# A helical minibinder against a Planctomycetia nucleoid-associated protein

The starting design is an 83-residue helical minibinder that lies against a largely hydrophobic face of a nucleoid-associated protein from Planctomycetia.

Target sequence: MFGSLKNIGALTSLLGKREQIAKSVEKVLATLDQRRITVNAPDGSVTVVANGKSQVVSVSLAPAALAAAGSDEQARAALERTIAGAMAAAQVRAMEIARQEAQKEADALGVPELLSSIPGLIKK

Starting binder: MSDEDRRFLELAARFNRAMETGEDPLGALEAAAEIVAMVDLDPERLRERIARYRRLDPDDPDLREGRDMAIEFLEEVLRRAEA

Structure prediction before any mutation:
């Protein structure tokens, strides 16, 4: 309800910086597109690479894991779960990187309140 | 409701939610950039837009939230433009 007063202030302060914020968004997105997050499964069976926009760039499977999955249903199911886990971990790390880059640009624009407390643990 | 008005209300709702959760600062920044790009600073056009939005009665709760936020924002812009 009245949380919008802070939000109104943030938007209004950016009104005088329209071109700057547009360029900042472009810069953040380009930076995230170039970032690479590599997640290796603990057993070495799967490597997932994502970018900072949480887009998967590659998935690599160890030959031994692939061979086992081809002849053993339980090994295939385990590999599938490992792939999903690695992708989820990559997404979490990508979100953290995106948050950091966005905060850096918010600070440069003079609107640090976009991320006023890194741990939402203090207040939500 | 025009497509442009719907988009503005959707952006306002998105910005408000991103700011309230604190979990999506990139989303907040992106929404803010689009919102401010869509603002015409002419006071007469601002008044017309505010009046138009006050008459909107969308069924979607998210669009109603966006409408309310958009009106409050545009009123502040108008206040500053006339100061």
């Amino acid at each position: 309800m009245f949380g919008s007063l802070k939000n109104i202030g943030a938007l209004t302060s950016l009104l005088g910086k329209r071109e700057q914020i547009a360029k900042s968004v472009e810069k953040v997105l380009a930076t995230l597109d170039q970032r690479r997050i590599t997640v290796n499964a603990p057993d070495g069976s799967v490597t997932v690479v994502a970018n900072g926009k949480s887009q998967v760039v590659s998935v690599s499977l160890a030959p031994a894991a692939l061979a086992a999955a081809g002849s053993d249903e339980q090994a295939r199911a385990a590999l599938e779960r490992t792939i999903a886990g690695a992708m989820a971990a990559a997404q979490v790390r990508a979100m953290e990187i995106a948050r950091q880059e966005a905060q850096k640009e918010a600070d440069a624009l003079g609107v640090p309140e976009l991320l006023s407390s890194i741990p939402g643990l203090i207040k939500k | 409701m025009s497509d442009e008005d719907r988009r503005f209300l959707e952006l306002a709702a998105r910005f408000n939610r991103a700011m309230e959760t604190g979990e999506d600062p990139l989303g907040a920044l992106e929404a803010a950039a689009e919102i401010v790009a869509m603002v015409d600073l002419d006071p007469e056009r601002l008044r017309e837009r505010i009046a138009r939005y006050r008459r909107l009665d969308p069924d979607d709760p998210d669009l109603r939230e966006g409408r309310d936020m958009a009106i409050e924002f545009l009123e502040e812009v108008l206040r500053r433009a006339e100061a």

Binder helices 1 and 4 meet the target's N-terminal helix, from Asn7 to Leu15. Helix 2 runs across target Arg18, Ile21 and Val25 and reaches Arg99, Ala102 and the loop carrying Leu114 and Leu115.

All structures and effects described here are computed predictions of the interface, not measurements. Every mutation is in the binder, and each variant is built on and compared with the running best.

## Helix 2 and its neighbors

The first variant changes alanine 32 to methionine, leucine 41 to alanine and arginine 80 to isoleucine. Ala32 grazes target Leu11, Leu14 and Ile21, while Leu41 rests on target Leu15 and Arg80 on Thr12. Computed binding goes down sharply. No reliable pose emerges, so crowding at position 32 is only a guess.

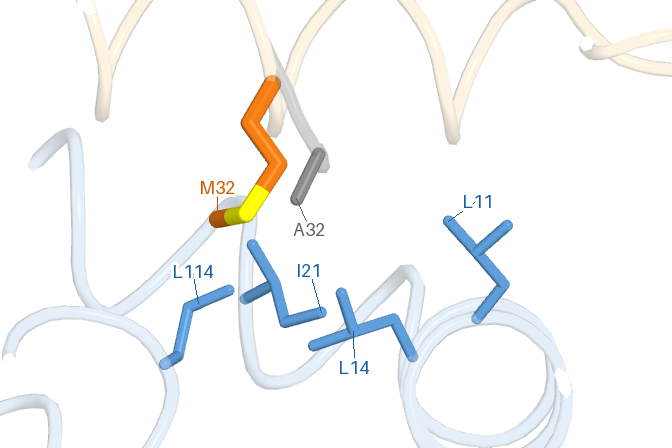
Alanine 32 to methionine near target Leu11, Leu14 and Ile21, with the old side chain gray, the new one orange and target residues blue. Dashes in these pictures mark polar contacts in a single prediction; a bond that most other predictions lack is treated as absent in the text.

Next come proline 25 to tyrosine, isoleucine 35 to tyrosine and phenylalanine 73 to leucine. The proline sits against target Arg99, Ala102 and Leu115, and the other two against Leu11. The combination is predicted to be very harmful. The complex cannot be modelled with confidence, perhaps because the tyrosines need more room than is available.

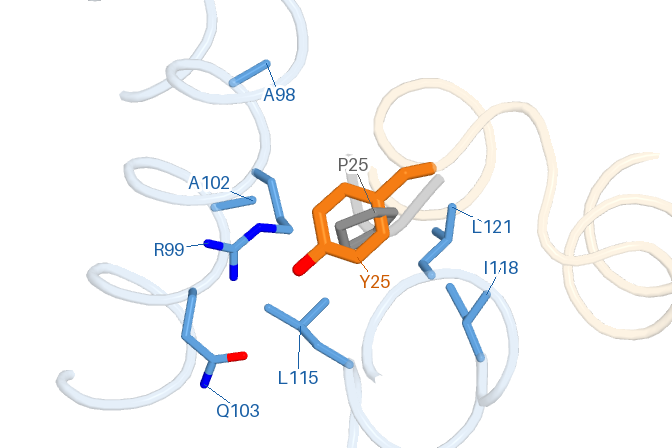
Proline 25 to tyrosine, with target Arg99, Ala102 and Leu115.

Glycine 22 to tyrosine, at a loop position with no stable target contact, joins proline 25 to phenylalanine and phenylalanine 73 to leucine at the sites just described. Predicted binding weakens greatly, again without a dependable pose. This variant and the previous one share both a ring at 25 and leucine at 73, so either could be responsible.

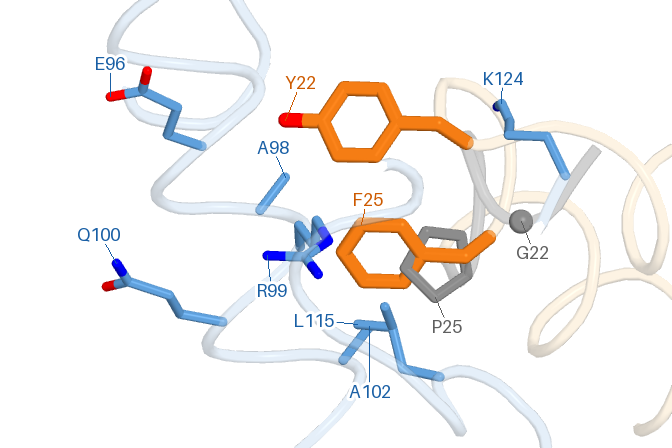
Proline 25 to phenylalanine and glycine 22 to tyrosine, overlaid on the earlier design's pose near target Arg99, Ala102 and Leu115.

## Along the target's N-terminal helix

Another variant combines leucine 41 to methionine, methionine 69 to phenylalanine and glutamate 72 to alanine. Leu41 touches target Leu15, Met69 touches Asn7 and Ile8, and Glu72 lies on Ile8. Computed binding goes up, and this becomes the running best. Phe69 extends to target Ser4 and Leu11, while Met41 and Ala72 make only light contact. Broader packing and the removal of a charge beside Ile8 may both contribute.

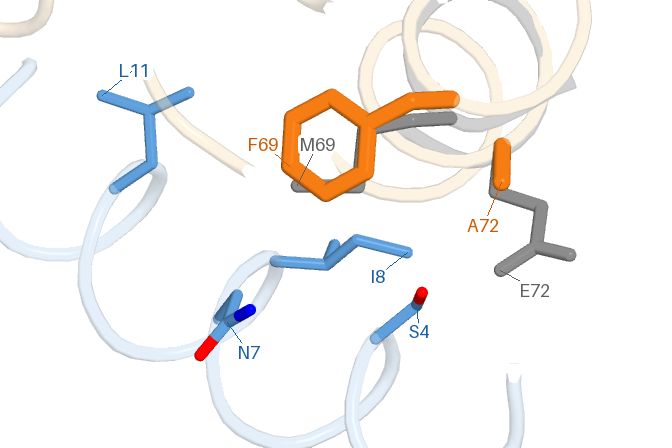
Methionine 69 to phenylalanine and glutamate 72 to alanine, with target Ser4, Asn7, Ile8 and Leu11.

Valine 39 to methionine is paired with phenylalanine 73 to serine. Val39 contacts target Leu15 and forms a backbone hydrogen bond with Arg18; Phe73 covers Ile8, Leu11 and Thr12. The pair is predicted to weaken binding. Met39 keeps the valine's contacts. Ser73 retains Leu11 and makes a backbone hydrogen bond with Thr12 but leaves Ile8, suggesting that serine covers this nonpolar patch poorly.

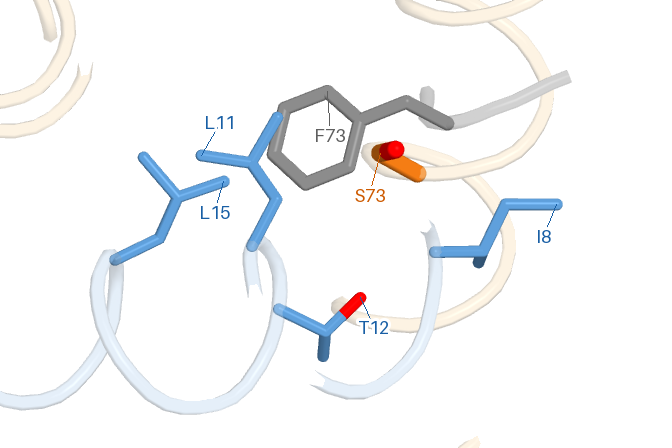
Phenylalanine 73 to serine, with target Ile8, Leu11 and Thr12.

The next mutations are phenylalanine 15 to tyrosine, asparagine 16 to glutamine and glutamate 76 to arginine. Binder Phe15 lies among target Asn7, Leu11 and Leu114, Asn16 hydrogen-bonds to Asn7, and Glu76 touches Ile8 and Thr12. Together they are predicted to be helpful and are carried forward. Tyr15 preserves the ring's packing and adds a hydrogen bond to the target's Leu114 backbone, a plausible source of the gain. However, Gln16 also switches its bond to target Ser4, and Arg76 reverses a charge while keeping the same neighbors.

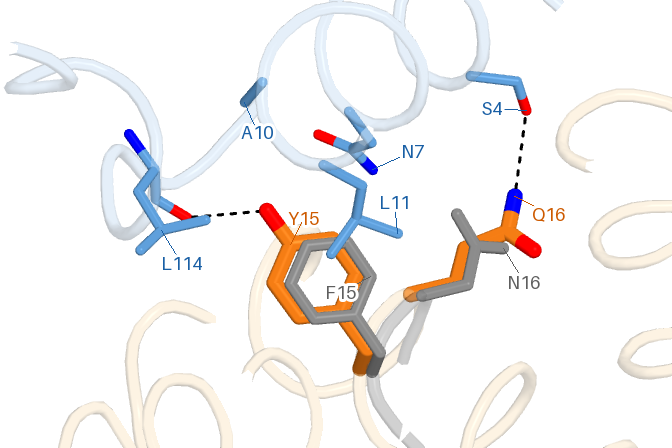
Phenylalanine 15 to tyrosine and asparagine 16 to glutamine, with target Ser4, Asn7, Leu11 and Leu114.

## The face of helix 2

Glutamate 23 to arginine, leucine 29 to alanine and glutamate 30 to glycine come together. Binder Leu29 packs against target Ile21, Val25 and Ala102; Glu23 skims target Met95, and Glu30 skims target Val25 and Leu29. Computed binding drops steeply. The pose shifts, Ala29 moves to target Leu114, and Tyr15 loses its hold on that residue. Shrinking the leucine probably removes an anchor, and glycine may loosen the helix.

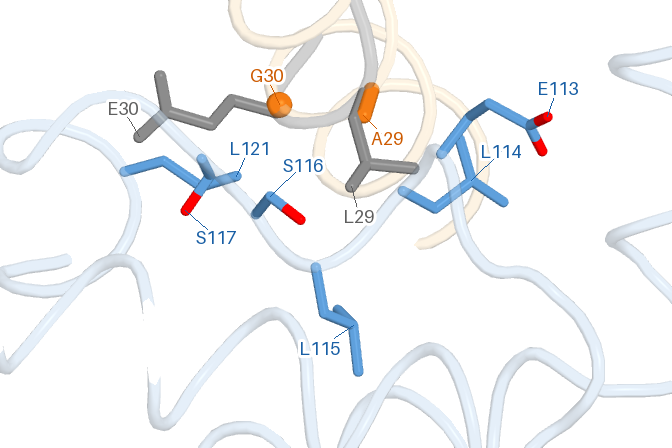
Leucine 29 to alanine and glutamate 30 to glycine, with the old binder overlaid on the new pose near target Leu114, Leu115 and Leu121.

Leucine 26 to tyrosine alters a residue touching target Leu29 and Leu32, and valine 77 to leucine alters one touching target Leu15. The variant is predicted to weaken binding greatly. Both keep their partners and Leu77 adds target Thr12, though binder Met19 loses target Ser116 and Arg76 loses Thr12. These modest changes do not explain so large a fall.

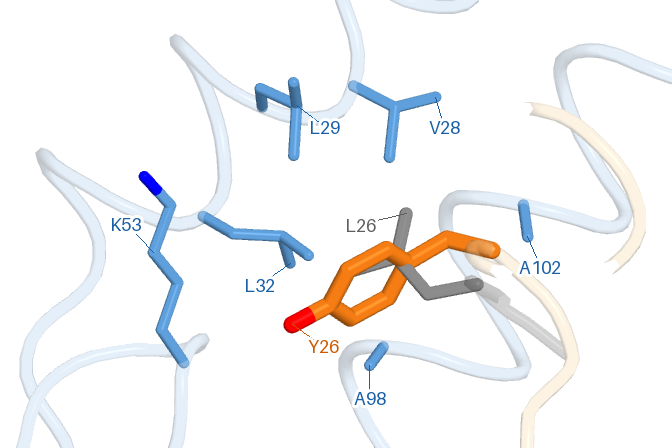
Leucine 26 to tyrosine, with target Val28, Leu29 and Leu32.

Isoleucine 35 to valine and valine 39 to leucine affect contacts with target Leu11 and with Leu15 and Arg18, respectively. Computed binding goes down. Val35 no longer reaches Leu11, and Leu39 keeps the backbone bond to Arg18 but loses Leu15. Side-chain length and shape seem to matter even among similar hydrophobic residues.

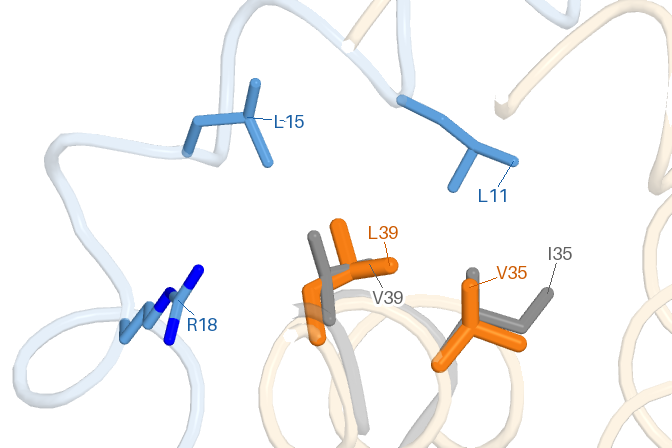
Valine 39 to leucine and isoleucine 35 to valine, with target Leu11, Leu15 and Arg18.

## Between target Asn7 and Leu114

Tyrosine 15 to leucine comes with arginine 76 to isoleucine. The tyrosine spans target Asn7, Leu11 and Leu114, and the arginine lies over Ile8 and Thr12. This pair is predicted to be harmful. The new leucine touches only target Leu11, and Ile76 only Ile8, so both may be too short.

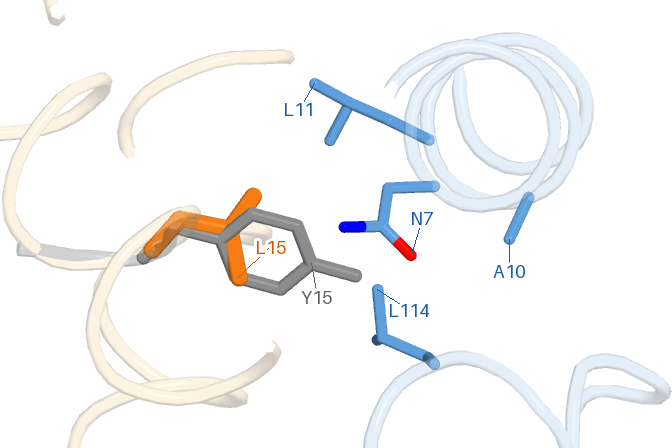
Tyrosine 15 to leucine, with target Asn7, Leu11 and Leu114.

At the same site, tyrosine 15 to lysine is combined with phenylalanine 73 to methionine, where the ring contacts target Ile8 and Leu11. Computed binding falls a long way. Met73 keeps both partners. Lys15 still packs against and hydrogen-bonds to target Leu114 but gives up Asn7 and Leu11, suggesting that the bond cannot substitute for the ring.

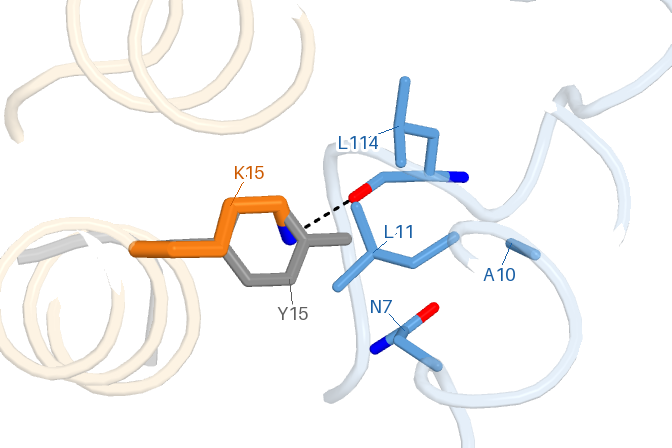
Tyrosine 15 to lysine, with target Asn7, Leu11 and Leu114.

Tyrosine 15 to isoleucine accompanies glutamate 23 to isoleucine, at a position that only brushes target Met95. Predicted binding weakens. Ile15 retains just target Leu11, and Ile23 has no lasting contact. As with leucine and lysine at 15, binder Met19 loses target Leu115 and Ser116, so the ring may also help seat that loop.

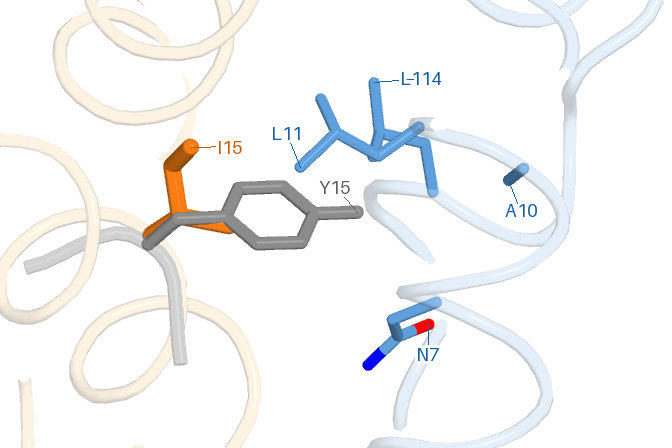
Tyrosine 15 to isoleucine, with target Asn7, Leu11 and Leu114.

Glutamine 16 to methionine, methionine 19 to asparagine and alanine 33 to valine follow. Gln16 hydrogen-bonds to target Ser4, Met19 touches Asn7 and Leu114 through Ser116 and has a backbone bond with Ile118, and Ala33 sits on Ile21. The set is predicted to be harmless but no improvement, so the running best stays. Met16 loses its contact, Asn19 bonds to the target's Leu114 backbone, and Val33 adds target Ala22 and Val25. Gains and losses may cancel.

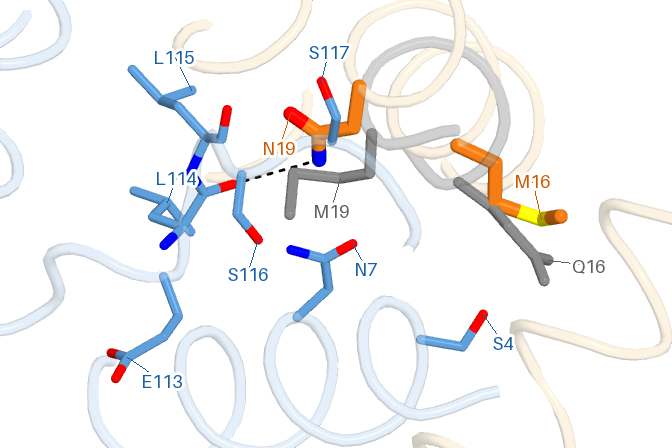
Methionine 19 to asparagine and glutamine 16 to methionine, with target Ser4, Asn7, Leu114 and Ser116.

Alanine 12 to phenylalanine and alanine 28 to methionine enlarge two small residues. Ala12 has no consistent target contact, and Ala28 just reaches target Leu115. The pair is predicted to strengthen binding and joins the running best. Met28 settles against Leu115 and Phe12 grazes target Leu11, while Tyr15 gains a hydrogen bond to Asn7 and Gln16 loses its bond to Ser4. Filling spare room beside the leucines is a likely explanation.

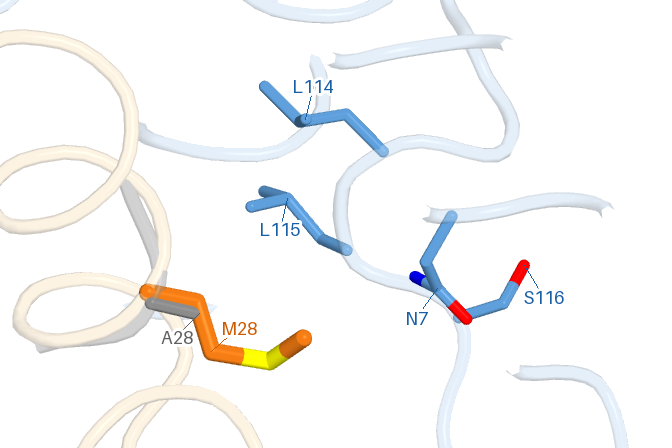
Alanine 28 to methionine, with target Leu114, Leu115 and Ser116.

## The rim of the interface

Alanine 33 to valine, beside target Ile21, now comes with arginine 76 to phenylalanine, over Ile8 and Thr12. Computed binding goes down. Val33 adds target Ala22 and Val25, and Phe76 adds Gly9, but Tyr15 loses its bond to Asn7 and binder Leu29 loses Ile21. Extra bulk may disturb better contacts elsewhere.

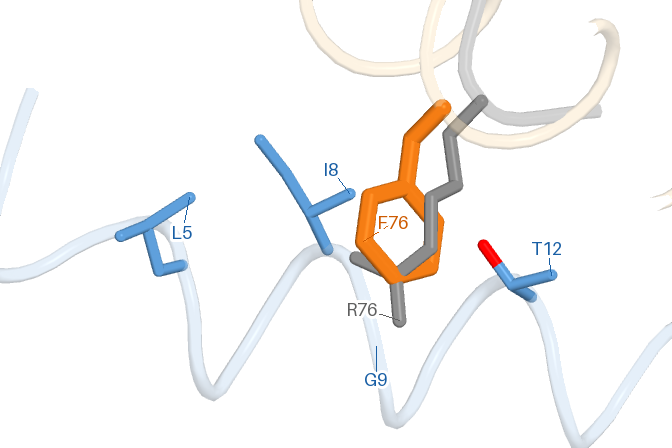
Arginine 76 to phenylalanine, with target Ile8, Gly9 and Thr12.

Glutamate 20 to glutamine and alanine 72 to lysine change residues that rest on target Leu121 and brush Ile8, respectively. Computed binding stays about level, and neither is adopted. Gln20 lightly touches target Ile118, Leu121 and Ile122, and Lys72 grazes Met1 and Ile8. Both positions are probably exposed enough to tolerate a change of charge.

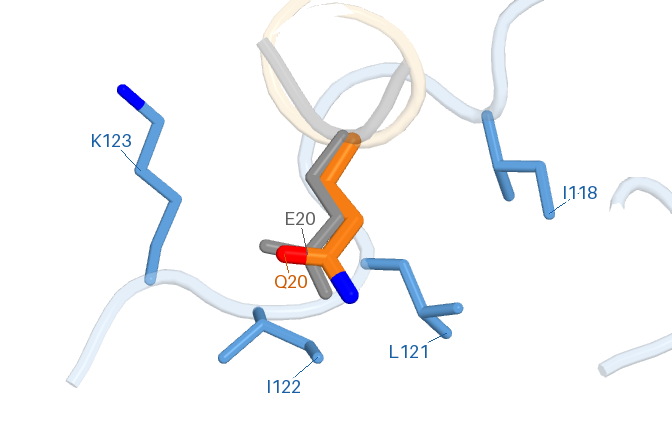
Glutamate 20 to glutamine, with target Ile118, Leu121 and Ile122.

Glutamate 20 to methionine, again by target Leu121, is paired with phenylalanine 69 to methionine, on Ile8. The predicted effect is neutral, leaving the running best in place. Met20 moves to target Ile118 and Met69 keeps Ile8. Restoring methionine at no evident cost suggests that the ring at 69 is not essential.

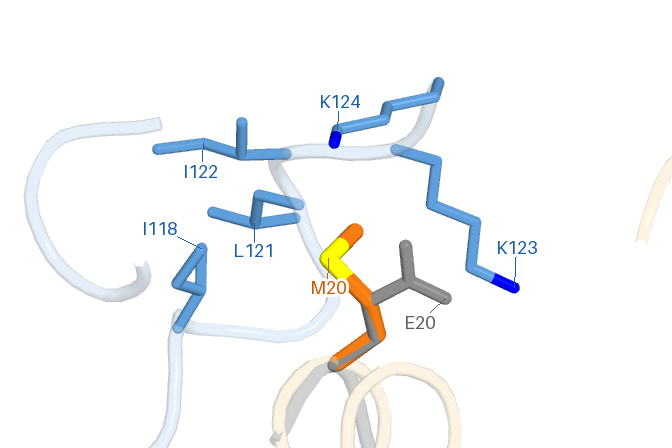
Glutamate 20 to methionine, with target Ile118 and Leu121.

## What the target asks of a binder

The best design carries Phe12, Tyr15, Gln16, Met28, Met41, Phe69, Ala72 and Arg76. It is predicted to bind far better than the start, through a confidently modelled interface.

Final binder: MSDEDRRFLELFARYQRAMETGEDPLGMLEAAAEIVAMVDMDPERLRERIARYRRLDPDDPDLREGRDFAIAFLERVLRRAEA

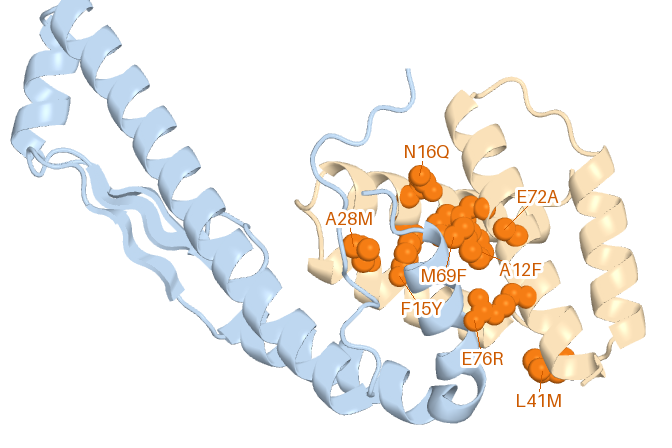
The final complex, with the target pale blue, the binder pale orange and side chains that differ from the start as orange spheres.

Mutations were always made in groups, so lessons about single positions remain inferences. The predictions favor an aromatic ring at binder position 15, preferably tyrosine, bridging target Asn7, Leu11 and Leu114. They also favor Phe73 and Arg76 along the target's N-terminal helix, binder Leu29 on target Ile21 and Val25, Ile35 near Leu11, and Val39 beside Leu15 and Arg18. There appears to be room for larger hydrophobic side chains at 12 and 28, while 16, 20, 69 and 72 look tolerant.

The predictions argue against losing the ring at 15 or 73, shortening 29 or 35, and adding bulk at 25, 26, 32 or 39. Overall, they favor closely fitted hydrophobic packing, supported by hydrogen bonds to target Asn7, Arg18 and the Leu114 backbone.